# Reading an antibody interface, mutant by mutant

Our target is a DUF2584 domain-containing protein from Bacillaceae.

Target sequence: MPMTMQANLVTTGREKRLEGNVFEVSLDGYMLFILDHPVPVQKKENSSPVGKAVIKELTWKEDTTHLVYELIDLHSVN

Starting antibody Fv, numbered sequentially along each chain: VH: QITLKESGPTLVKPTQTLTLTCTFSGFSLSTKLYSDSWIRQPPGKALEWLASIYKSDKKAYNPSLKSRLTVTKDTSKNQVVLTMTNMDPVDTATYYCARDDGGGLSYWGQGTLVTVSS VL: DIQMTQSPSSLSTSVGDRVTITCRASTWVGEFLAWYQQKPGKAPKLLIYDADKLQSGVASRFSGSGSGTDFTFTISSLQPEDVATYFCQQDYMYPLTFGQGTKLEIK

Modelled complex:
């Protein structure tokens, strides 16, 4: 199964806070992300980004991608 | 079951430094992520978050007050301490400590009213 | 900073009535939204966390719903002991912020 570099972090509403603005999320399947570089974060595949995150850790295990990321910016909604 | 209690002075003069201590008792859990927060409420106004300190000793501060705030903990005494410098009459409020153990601020102290006046 | 705006600011209604309070965030906060009850002279009490989850020991007449920016808190049948101020709090991004509160009274 080919892995594709993800341009956006789609959290699917399953994120949990670790400390401060640092969160963790477990996503189905093996996914690739750039570390230490801001990426847009969004809740669902077809939703607008809600802000930006920097991914700090990526772990693949049991057909799951586990991420630790820092939320660095949120977009205002009117 | 856990109990939190705030202690410290109830009257402070302008420019003085406030030190408040939150003491935890009846507590035996140790394995989950948690954070302890200081939150204040001026009479008749909304709650304002001041600072948090995590089990890991990481700290977060309200950016509008960051230069005036320090939060520390002493796990051997089960205490979290807030220091707030350069007190002003607008800082008059009830000060609470509270713990978030994963479900929001689940445990609160009774609060202590701190009055800042000359 | 994320502003939390509640509506209404006060509400007077009868025992047994359904009460609805809304909370709007100025940015997306996902489901990281809590509801608290505060009686005069007392510390806040957590009722609802993660937008719709009932805290242990809280009566089932209390509920929450919503996601993203728009949230609703409901008391299905108002009881006399529910007279209090209610407020929301976002727990998504620091600084943590609270709504201004809704004062609930009984006619």
């Amino acid at each position: 199964m080919p892995m594709t570099m993800q341009a956006n972090l789609v959290t699917t509403g399953r994120e949990k806070r670790l400390e401060g603005n640092v969160f963790e999320v477990s996503l189905d399947g093996y996914m690739l992300f750039i570390l230490d570089h801001p990426v847009p974060v969004q809740k669902k595949e077809n939703s607008s980004p809600v802000g930006k995150a920097v991914i700090k850790e990526l772990t693949w295990k049991e057909d799951t991608t586990h991420l630790v990321y820092e939320l660095i910016d949120l977009h205002s909604v009117n | 079951q856990i109990t939190l209690k705030e202690s410290g002075p109830t009257l402070v003069k302008p420019t003085q430094t406030l030190t408040l201590t939150c003491t935890f008792s009846g507590f035996s859990l140790s394995t989950k992520l948690y954070s302890d927060s200081w939150i204040r409420q001026p009479p008749g106004k909304a709650l304002e978050w001041l600072a948090s300190i995590y089990k890991s000793d990481k700290k977060a501060y309200n950016p509008s007050l960051k230069s005036r705030l320090t939060v520390t903990k002493d796990t051997s005494k089960n205490q979290v301490v807030l220091t707030m410098t350069n007190m002003d009459p607008v800082d008059t409020a009830t000060y609470y400590c509270a713990r978030d153990d994963g479900g929001g601020l689940s445990y609160w102290g009774q609060g202590t009213l701190v009055t800042v006046s000359s | 900073d994320i502003q939390m705006t509640q509506s209404p600011s006060s509400l007077s209604t009868s025992v047994g009535d359904r009460v609805t309070i809304t909370c709007r965030a100025s940015t997306w906060v996902g489901e990281f939204l809590a509801w608290y009850q505060q009686k005069p002279g007392k510390a806040p009490k957590l009722l609802i966390y993660d937008a719709d989850k009932l805290q242990s020991g809280v009566a089932s007449r209390f509920s929450g719903s919503g996601s993203g920016t728009d949230f609703t808190f409901t008391i299905s049948s108002l009881q006399p002991e529910d007279v209090a101020t209610y407020f929301c709090q976002q727990d998504y991004m620091y600084p943590l912020t609270f709504g201004q509160g809704t004062k609930l009274e009984i006619k």

Every structure and binding effect we discuss is computed, and none has been measured.

## The light-chain loops

Let's begin in CDR-L1. With light-chain Phe32Tyr, predicted binding comes out weaker than for the parent sequence, our name for the best design so far. The phenylalanine rests against the target's Glu15 and Phe23, while the tyrosine mutant cannot be placed on the target with confidence. Perhaps the added hydroxyl is awkward to bury here. We keep the phenylalanine.

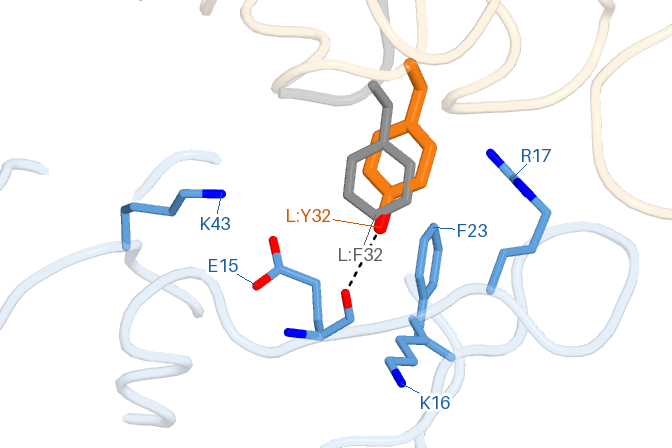
Light-chain Phe32Tyr, with the old side chain in gray, the new one in orange, and target Glu15, Lys16, Arg17, Phe23 and Lys43 in blue. Only one of the repeated predictions is pictured each time, with dashes for its possible hydrogen bonds; the text goes by what most predictions agree on, which may be fewer bonds.

In the light-chain Met93Tyr mutant, the binder's modelled hold on the target is stronger. This CDR-L3 methionine touches target Asn21, Leu71, Ile72 and Leu74. Tyrosine keeps much of that packing and makes a hydrogen bond to the backbone of Ile72. A ring that covers the leucines while offering a polar tip plausibly suits this strand. This becomes the parent sequence.

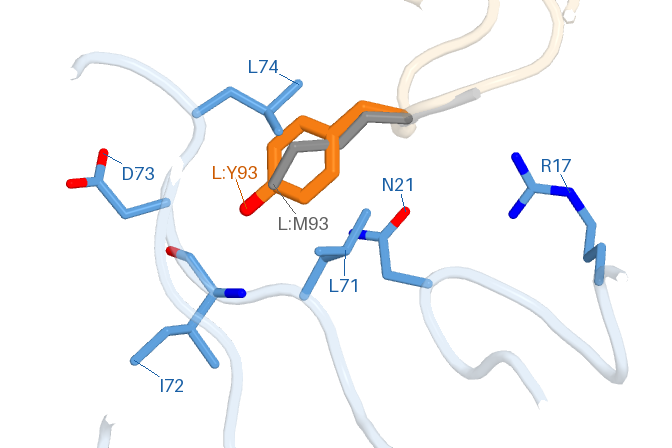
Light-chain Met93Tyr beside target Asn21, Leu71, Ile72 and Leu74.

Now take light-chain Asp91Gly with Tyr92Leu. The predicted verdict is a badly impaired binder. In the parent sequence, both CDR-L3 residues hydrogen-bond through their backbones to target Arg17. The aspartate adds a salt bridge to it, and the tyrosine lies against target Phe23, Leu71 and Leu74. The mutant has no reliable pose. Lost charge, a looser backbone or the missing ring could each contribute.

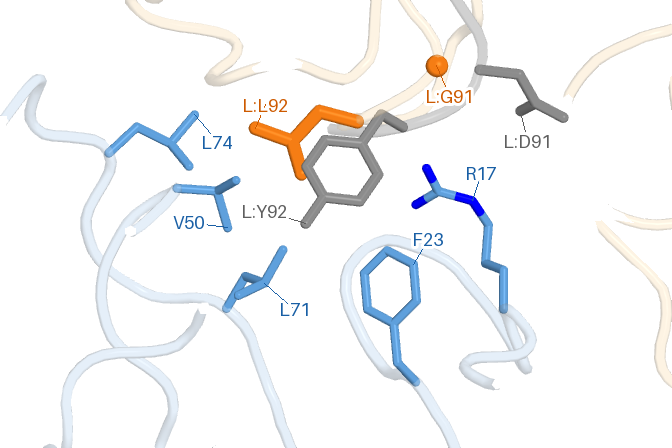
Light-chain Asp91Gly and Tyr92Leu with target Arg17, Phe23, Leu71 and Leu74.

Once light-chain Tyr92Leu and Tyr94Phe are in the sequence, computed affinity is far lower. Light-chain Tyr94 normally sits against target Arg17, Gly20 and Asn21, with its backbone bonded to Asn21. Here it loses its hydroxyl while position 92 loses its ring, and no convincing complex emerges. It is tempting to blame Tyr92Leu, which the previous mutant shares, but neither mutant tests it alone.

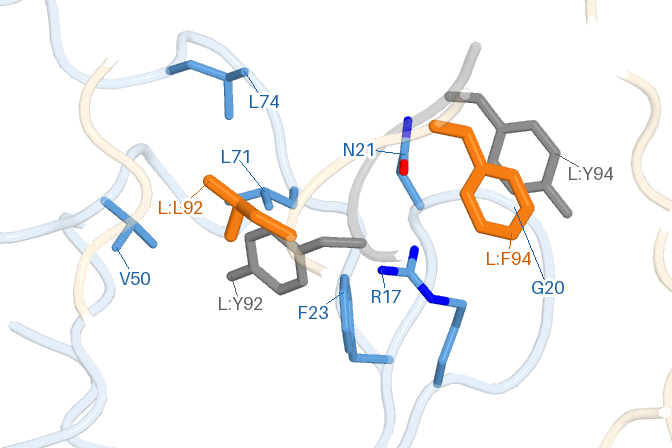
Light-chain Tyr92Leu and Tyr94Phe among target Arg17, Gly20, Asn21, Phe23, Leu71 and Leu74.

Light-chain Trp28His, in CDR-L1, is expected to leave affinity about where it is. Tryptophan covers target Lys43 and Val50, and the smaller histidine reaches only Val50. Nearby, light-chain Glu31 loses its salt bridge to target Lys43, while light-chain Thr27 gains a hydrogen bond to the backbone of target His75. The gain may offset the losses. The parent sequence keeps its tryptophan.

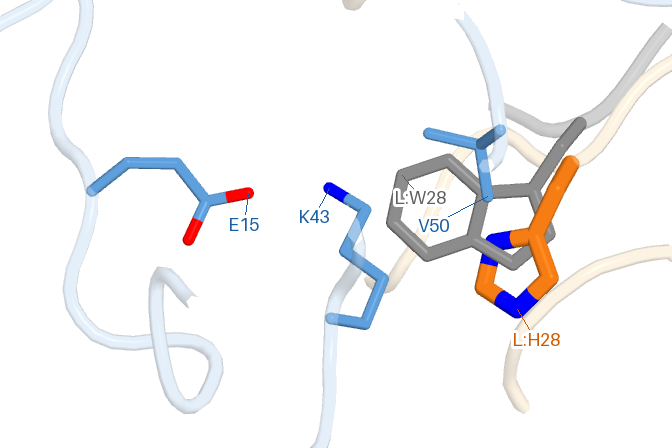
Light-chain Trp28His near target Glu15, Lys43 and Val50.

## CDR-H2 and CDR-L3 around target Gly20

Let's cross to the other chain. For heavy-chain Tyr54Arg with Lys58Leu, the model returns severely impaired binding. Both original CDR-H2 residues lean on target Glu19, and the tyrosine also covers target Gly20 and hydrogen-bonds to its backbone. You might expect arginine to welcome a nearby glutamate, but the pair also removes a ring and an existing positive charge. Without a trustworthy pose, we cannot say which matters.

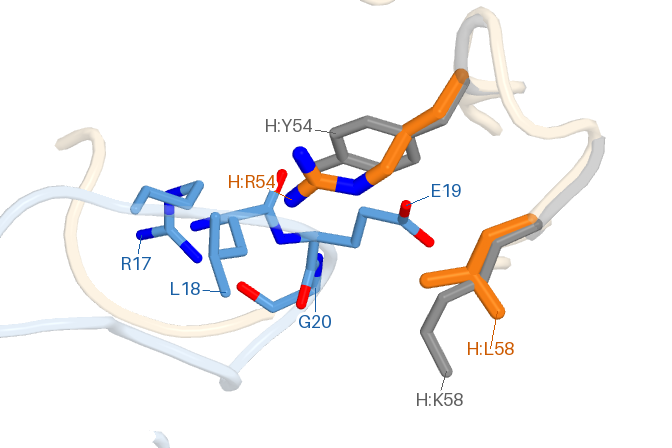
Heavy-chain Tyr54Arg and Lys58Leu, laid onto the earlier design's pose, with target Arg17, Leu18, Glu19 and Gly20.

With heavy-chain Tyr54Gly and Ser56Thr, predicted binding comes out far weaker than for the parent sequence. Glycine removes the whole side chain that meets target Glu19 and Gly20. Threonine keeps a hydroxyl like the one serine offers to Glu19, but adds a methyl group. The mutant's placement is uncertain, so either an empty space or local crowding could be responsible.

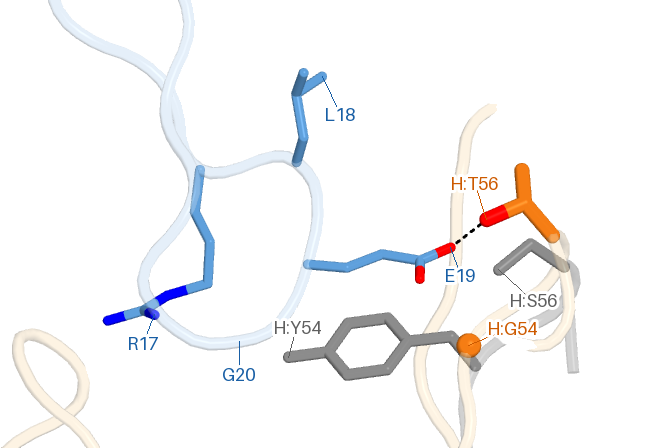
Heavy-chain Tyr54Gly and Ser56Thr facing target Arg17 through Gly20.

In the light-chain Tyr94Ala mutant, the binder's computed hold is much weaker. Alanine could in principle keep the backbone bond to target Asn21, but it is too small to spread across Arg17, Gly20 and Asn21 as tyrosine does. We get no dependable structure, though this single change suggests that the side chain itself matters. Tyrosine stays.

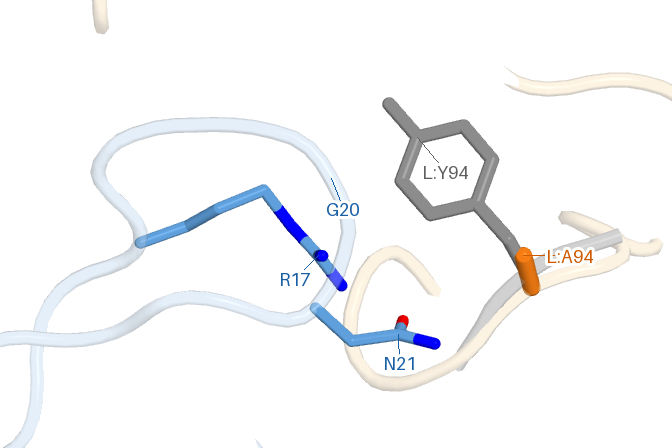
Light-chain Tyr94Ala next to target Arg17, Gly20 and Asn21.

Consider heavy-chain Tyr54Phe. The predicted verdict is an improved binder. The ring still lies on target Glu19 and Gly20, although the hydrogen bond to Gly20 goes with the hydroxyl. Elsewhere, heavy-chain Ser56 gains a backbone bond to target Glu19, and light-chain Ile2 and Thr27 settle against target Leu74 and His75. Meanwhile, heavy-chain Lys58 stops packing on Glu19, and target Arg17 loses its bond to the backbone of light-chain Tyr92 and its packing with light-chain Tyr94. These mixed shifts don't clearly explain the gain. We carry the phenylalanine forward.

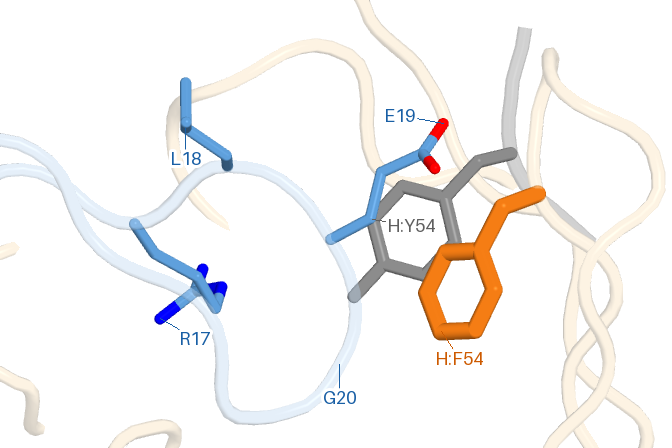
Heavy-chain Tyr54Phe alongside target Arg17, Leu18, Glu19 and Gly20.

Once heavy-chain Phe54Tyr and Ala60Leu are in the sequence, predicted affinity is higher. The restored tyrosine bonds to the backbone of target Gly20 again, and leucine reaches Gly20 where alanine makes no steady contact. Heavy-chain Lys58 returns to target Glu19 and light-chain Tyr92 regains its bond to target Arg17, while heavy-chain Ser56 gives up its backbone bond and light-chain Asp91 its packing on Arg17.

Notice that this mutant differs from the earlier light-chain Met93Tyr design only by the leucine, and ranks above it. That lets us credit Ala60Leu, probably because glycine leaves exposed backbone that a longer side chain can cover. This is our new parent sequence.

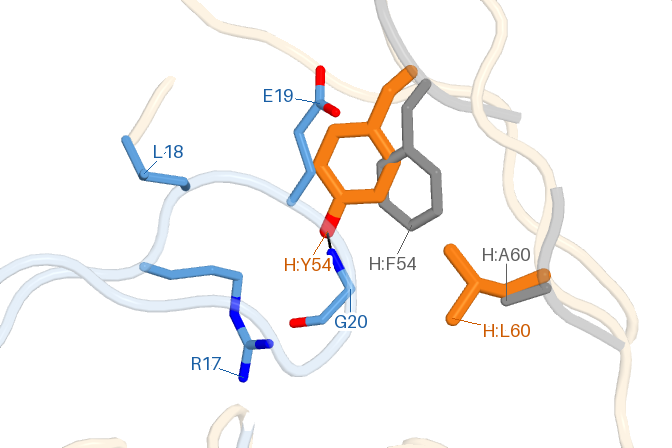
Heavy-chain Phe54Tyr and Ala60Leu with target Arg17 through Gly20.

## The contacts at target Glu19, Gly20 and Lys43

Heavy-chain Tyr54Phe together with light-chain Trp28Asp is expected to lower affinity. Phenylalanine again drops the bond to target Gly20. Aspartate still touches target Lys43 and Val50, but offers much less nonpolar surface than tryptophan. Light-chain Glu31 loses its salt bridge to Lys43, and light-chain Thr27 trades packing on target His75 for a hydrogen bond. At target Glu19, heavy-chain Lys58 lets go as Ser56 gains a backbone bond. Since Tyr54Phe alone is favorable in an earlier background, the aspartate is a reasonable suspect, though it is never isolated. We keep neither change.

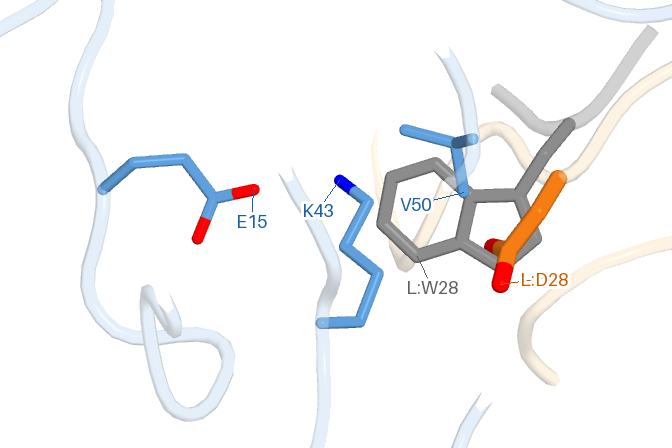
Light-chain Trp28Asp beside target Glu15, Lys43 and Val50.

For heavy-chain Lys58Glu, the model gives impaired binding. Lysine lies along target Glu19, whereas the new glutamate only grazes it. We have put a negative charge where a positive one faces an acidic residue, so repulsion is a natural reading. The lysine stays.

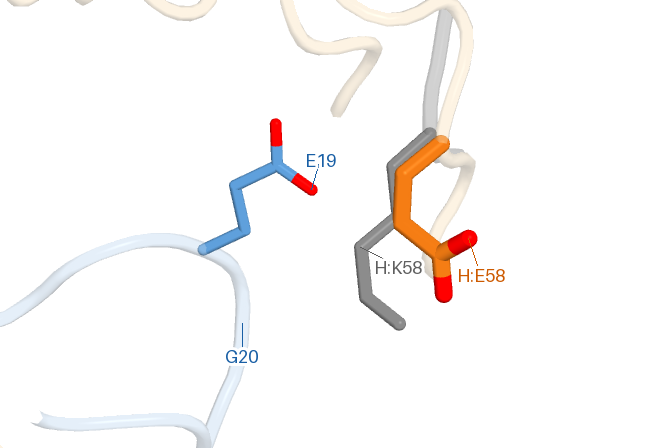
Heavy-chain Lys58Glu near target Glu19 and Gly20.

With heavy-chain Lys58Thr and light-chain Trp28Met, computed binding comes out far weaker than for the parent sequence. A short, neutral residue replaces the lysine at target Glu19, and a flexible chain replaces the broad ring on target Lys43 and Val50. No confident arrangement results. Disturbing both patches may be too costly, but we cannot divide the cost between them.

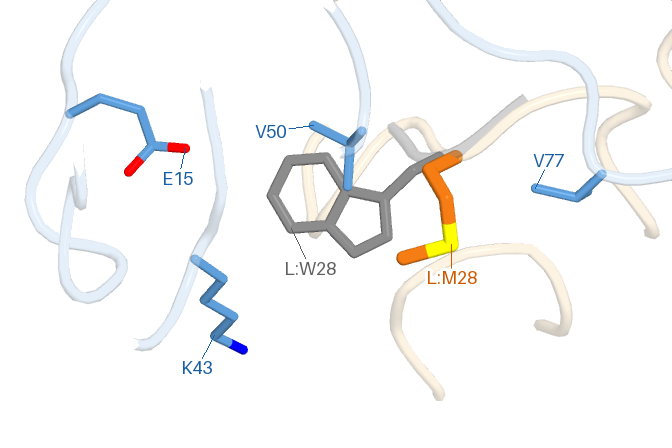
Light-chain Trp28Met, laid onto the earlier design's pose, with target Glu15, Lys43, Val50 and Val77.

In the light-chain Tyr94Leu mutant, the binder's predicted hold is much weaker. Leucine offers more bulk than alanine for the tyrosine's place at target Gly20 and Asn21, yet the complex is again poorly defined. Nonpolar bulk alone seems insufficient. This turn of the target may prefer a flat ring, a hydroxyl or both.

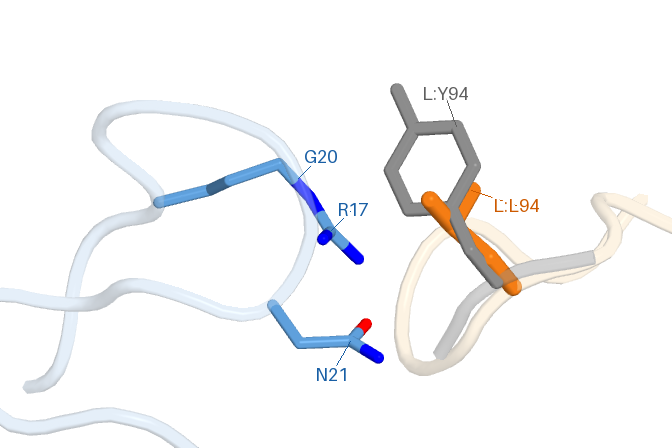
Light-chain Tyr94Leu with target Arg17, Gly20 and Asn21.

Now consider heavy-chain Tyr54His. The computed verdict is an impaired binder. Histidine keeps the contact with target Glu19 and the hydrogen bond to the backbone of Gly20, but no longer packs against that glycine. Compare phenylalanine, which keeps the packing, loses the bond and, as a single change, improves the prediction. Together they suggest that covering Gly20 matters more than bonding to it. The parent sequence stands.

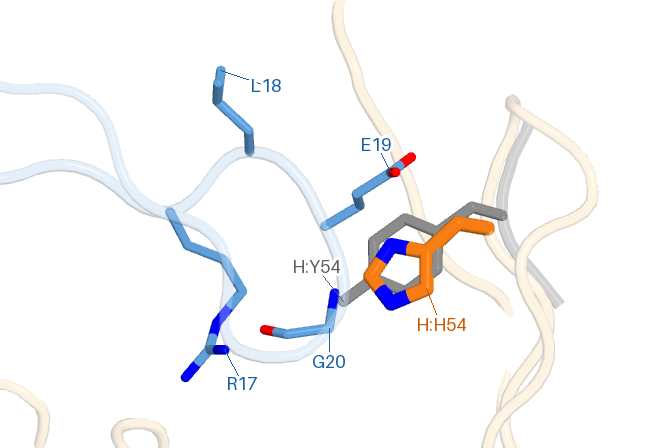
Heavy-chain Tyr54His facing target Arg17, Leu18, Glu19 and Gly20.

## The light chain at target Phe23, Leu71 and Leu74

Once light-chain Phe32Trp and Tyr93Met are in the sequence, modelled affinity is higher. Tryptophan keeps the contact with target Phe23 and exchanges Glu15 for Arg17. The returning methionine gives up tyrosine's hydrogen bond and its contact with target Asn21, and stretches along Leu71, Ile72, Asp73 and Leu74. An indole ring is often a good partner for arginine, and our earlier comparison favors tyrosine over methionine, so tryptophan may be the source of the gain. It is not tested alone, however, and we carry both changes forward as a pair.

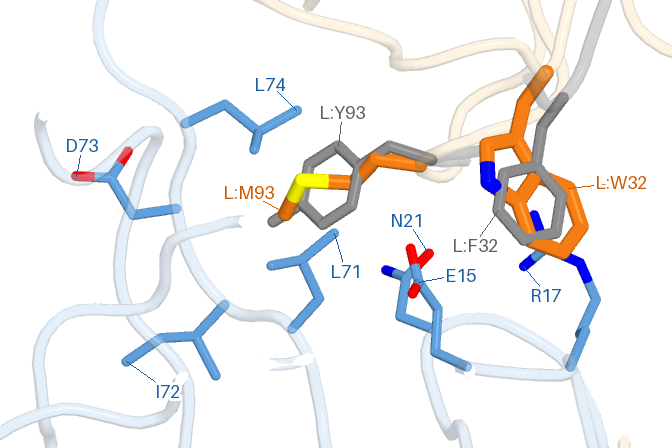
Light-chain Phe32Trp and Tyr93Met with target Glu15, Arg17, Asn21 and Leu71 through Leu74.

Light-chain Asp91Leu with Tyr92Glu is expected to lower affinity. Both backbone bonds to target Arg17 survive. But where tyrosine spans target Phe23, Leu71 and Leu74, glutamate keeps only Leu71 and brings its charge close to target Glu15. Light-chain Ile2 also loses touch with Leu74. Thinner packing and repulsion could explain the drop, though the new leucine may contribute too. We keep neither change.

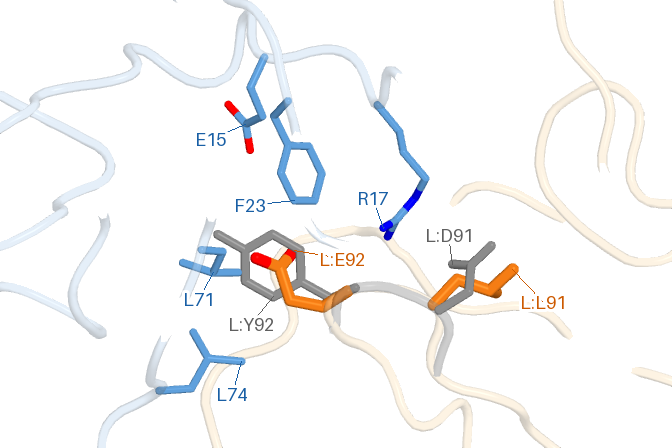
Light-chain Asp91Leu and Tyr92Glu among target Glu15, Arg17, Phe23, Leu71 and Leu74.

For light-chain Thr27Gln with Met93Lys, the model returns severely impaired binding. The CDR-L1 threonine normally touches target Leu74 and His75, and the methionine follows the strand from Leu71 to Leu74. The mutant finds no reliable placement. Lysine would bring a charge onto a largely nonpolar surface, and the longer glutamine might fit poorly, but both explanations are inferences. The parent sequence is unchanged.

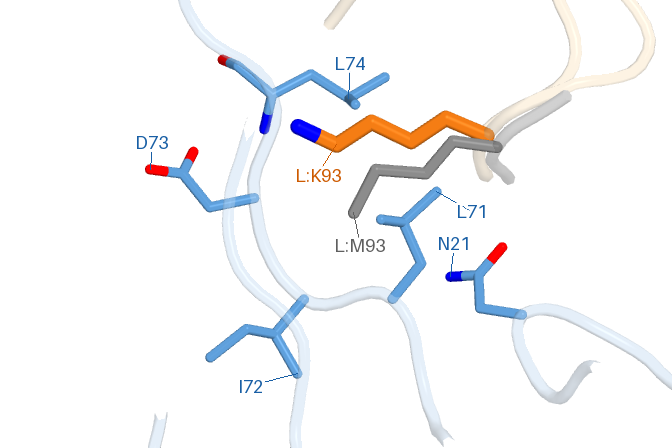
Light-chain Met93Lys, laid onto the earlier design's pose, with target Asn21 and Leu71 through Leu74.

## The interface as a whole

So our best design is the mutant that brings in light-chain Phe32Trp and Tyr93Met. Because heavy-chain position 54 and light-chain position 93 have returned to their starting residues, it differs from the start only by heavy-chain Ala60Leu and light-chain Phe32Trp. Its predicted binding is far better than the start's, and its interface is modelled with confidence.

Here is its sequence: VH: QITLKESGPTLVKPTQTLTLTCTFSGFSLSTKLYSDSWIRQPPGKALEWLASIYKSDKKLYNPSLKSRLTVTKDTSKNQVVLTMTNMDPVDTATYYCARDDGGGLSYWGQGTLVTVSS VL: DIQMTQSPSSLSTSVGDRVTITCRASTWVGEWLAWYQQKPGKAPKLLIYDADKLQSGVASRFSGSGSGTDFTFTISSLQPEDVATYFCQQDYMYPLTFGQGTKLEIK

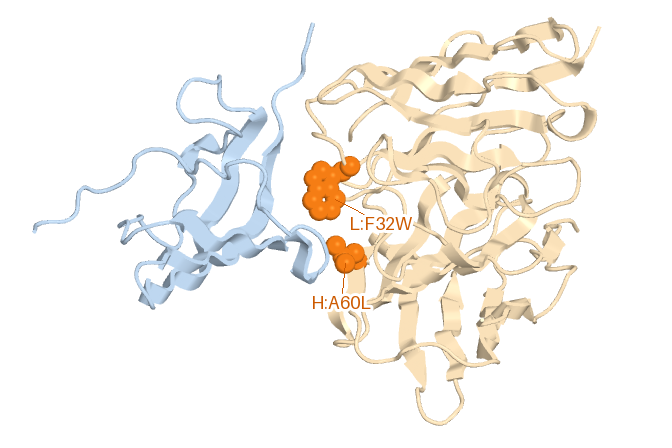
The whole final complex, with the target in pale blue, the binder in pale orange, and the side chains that differ from the start as orange spheres.

What, then, does this target want? Around its Glu19, Gly20 and Asn21, the predictions favor broad coverage: tyrosine or phenylalanine at heavy-chain 54, leucine at heavy-chain 60 and tyrosine at light-chain 94. Target Glu19 is partnered by heavy-chain Ser56 and Lys58, where a positive charge is preferred to a negative one.

Around target Arg17, Phe23, Leu71 and Leu74, the favored designs have large aromatic residues, with light-chain Trp32 and Tyr92 in the best, while the backbones of light-chain Asp91 and Tyr92 hold Arg17. Light-chain 93 accepts methionine or tyrosine, both sizeable and uncharged. Over target Val50, light-chain 28 takes tryptophan or histidine about equally well.

The predictions argue against tyrosine at light-chain 32, alanine or leucine at light-chain 94, histidine at heavy-chain 54 and glutamate at heavy-chain 58. With less certainty, because the evidence comes from paired changes, they also discourage removing the rings at light-chain 28 and 92 or heavy-chain 54, and placing charges against the target's leucines.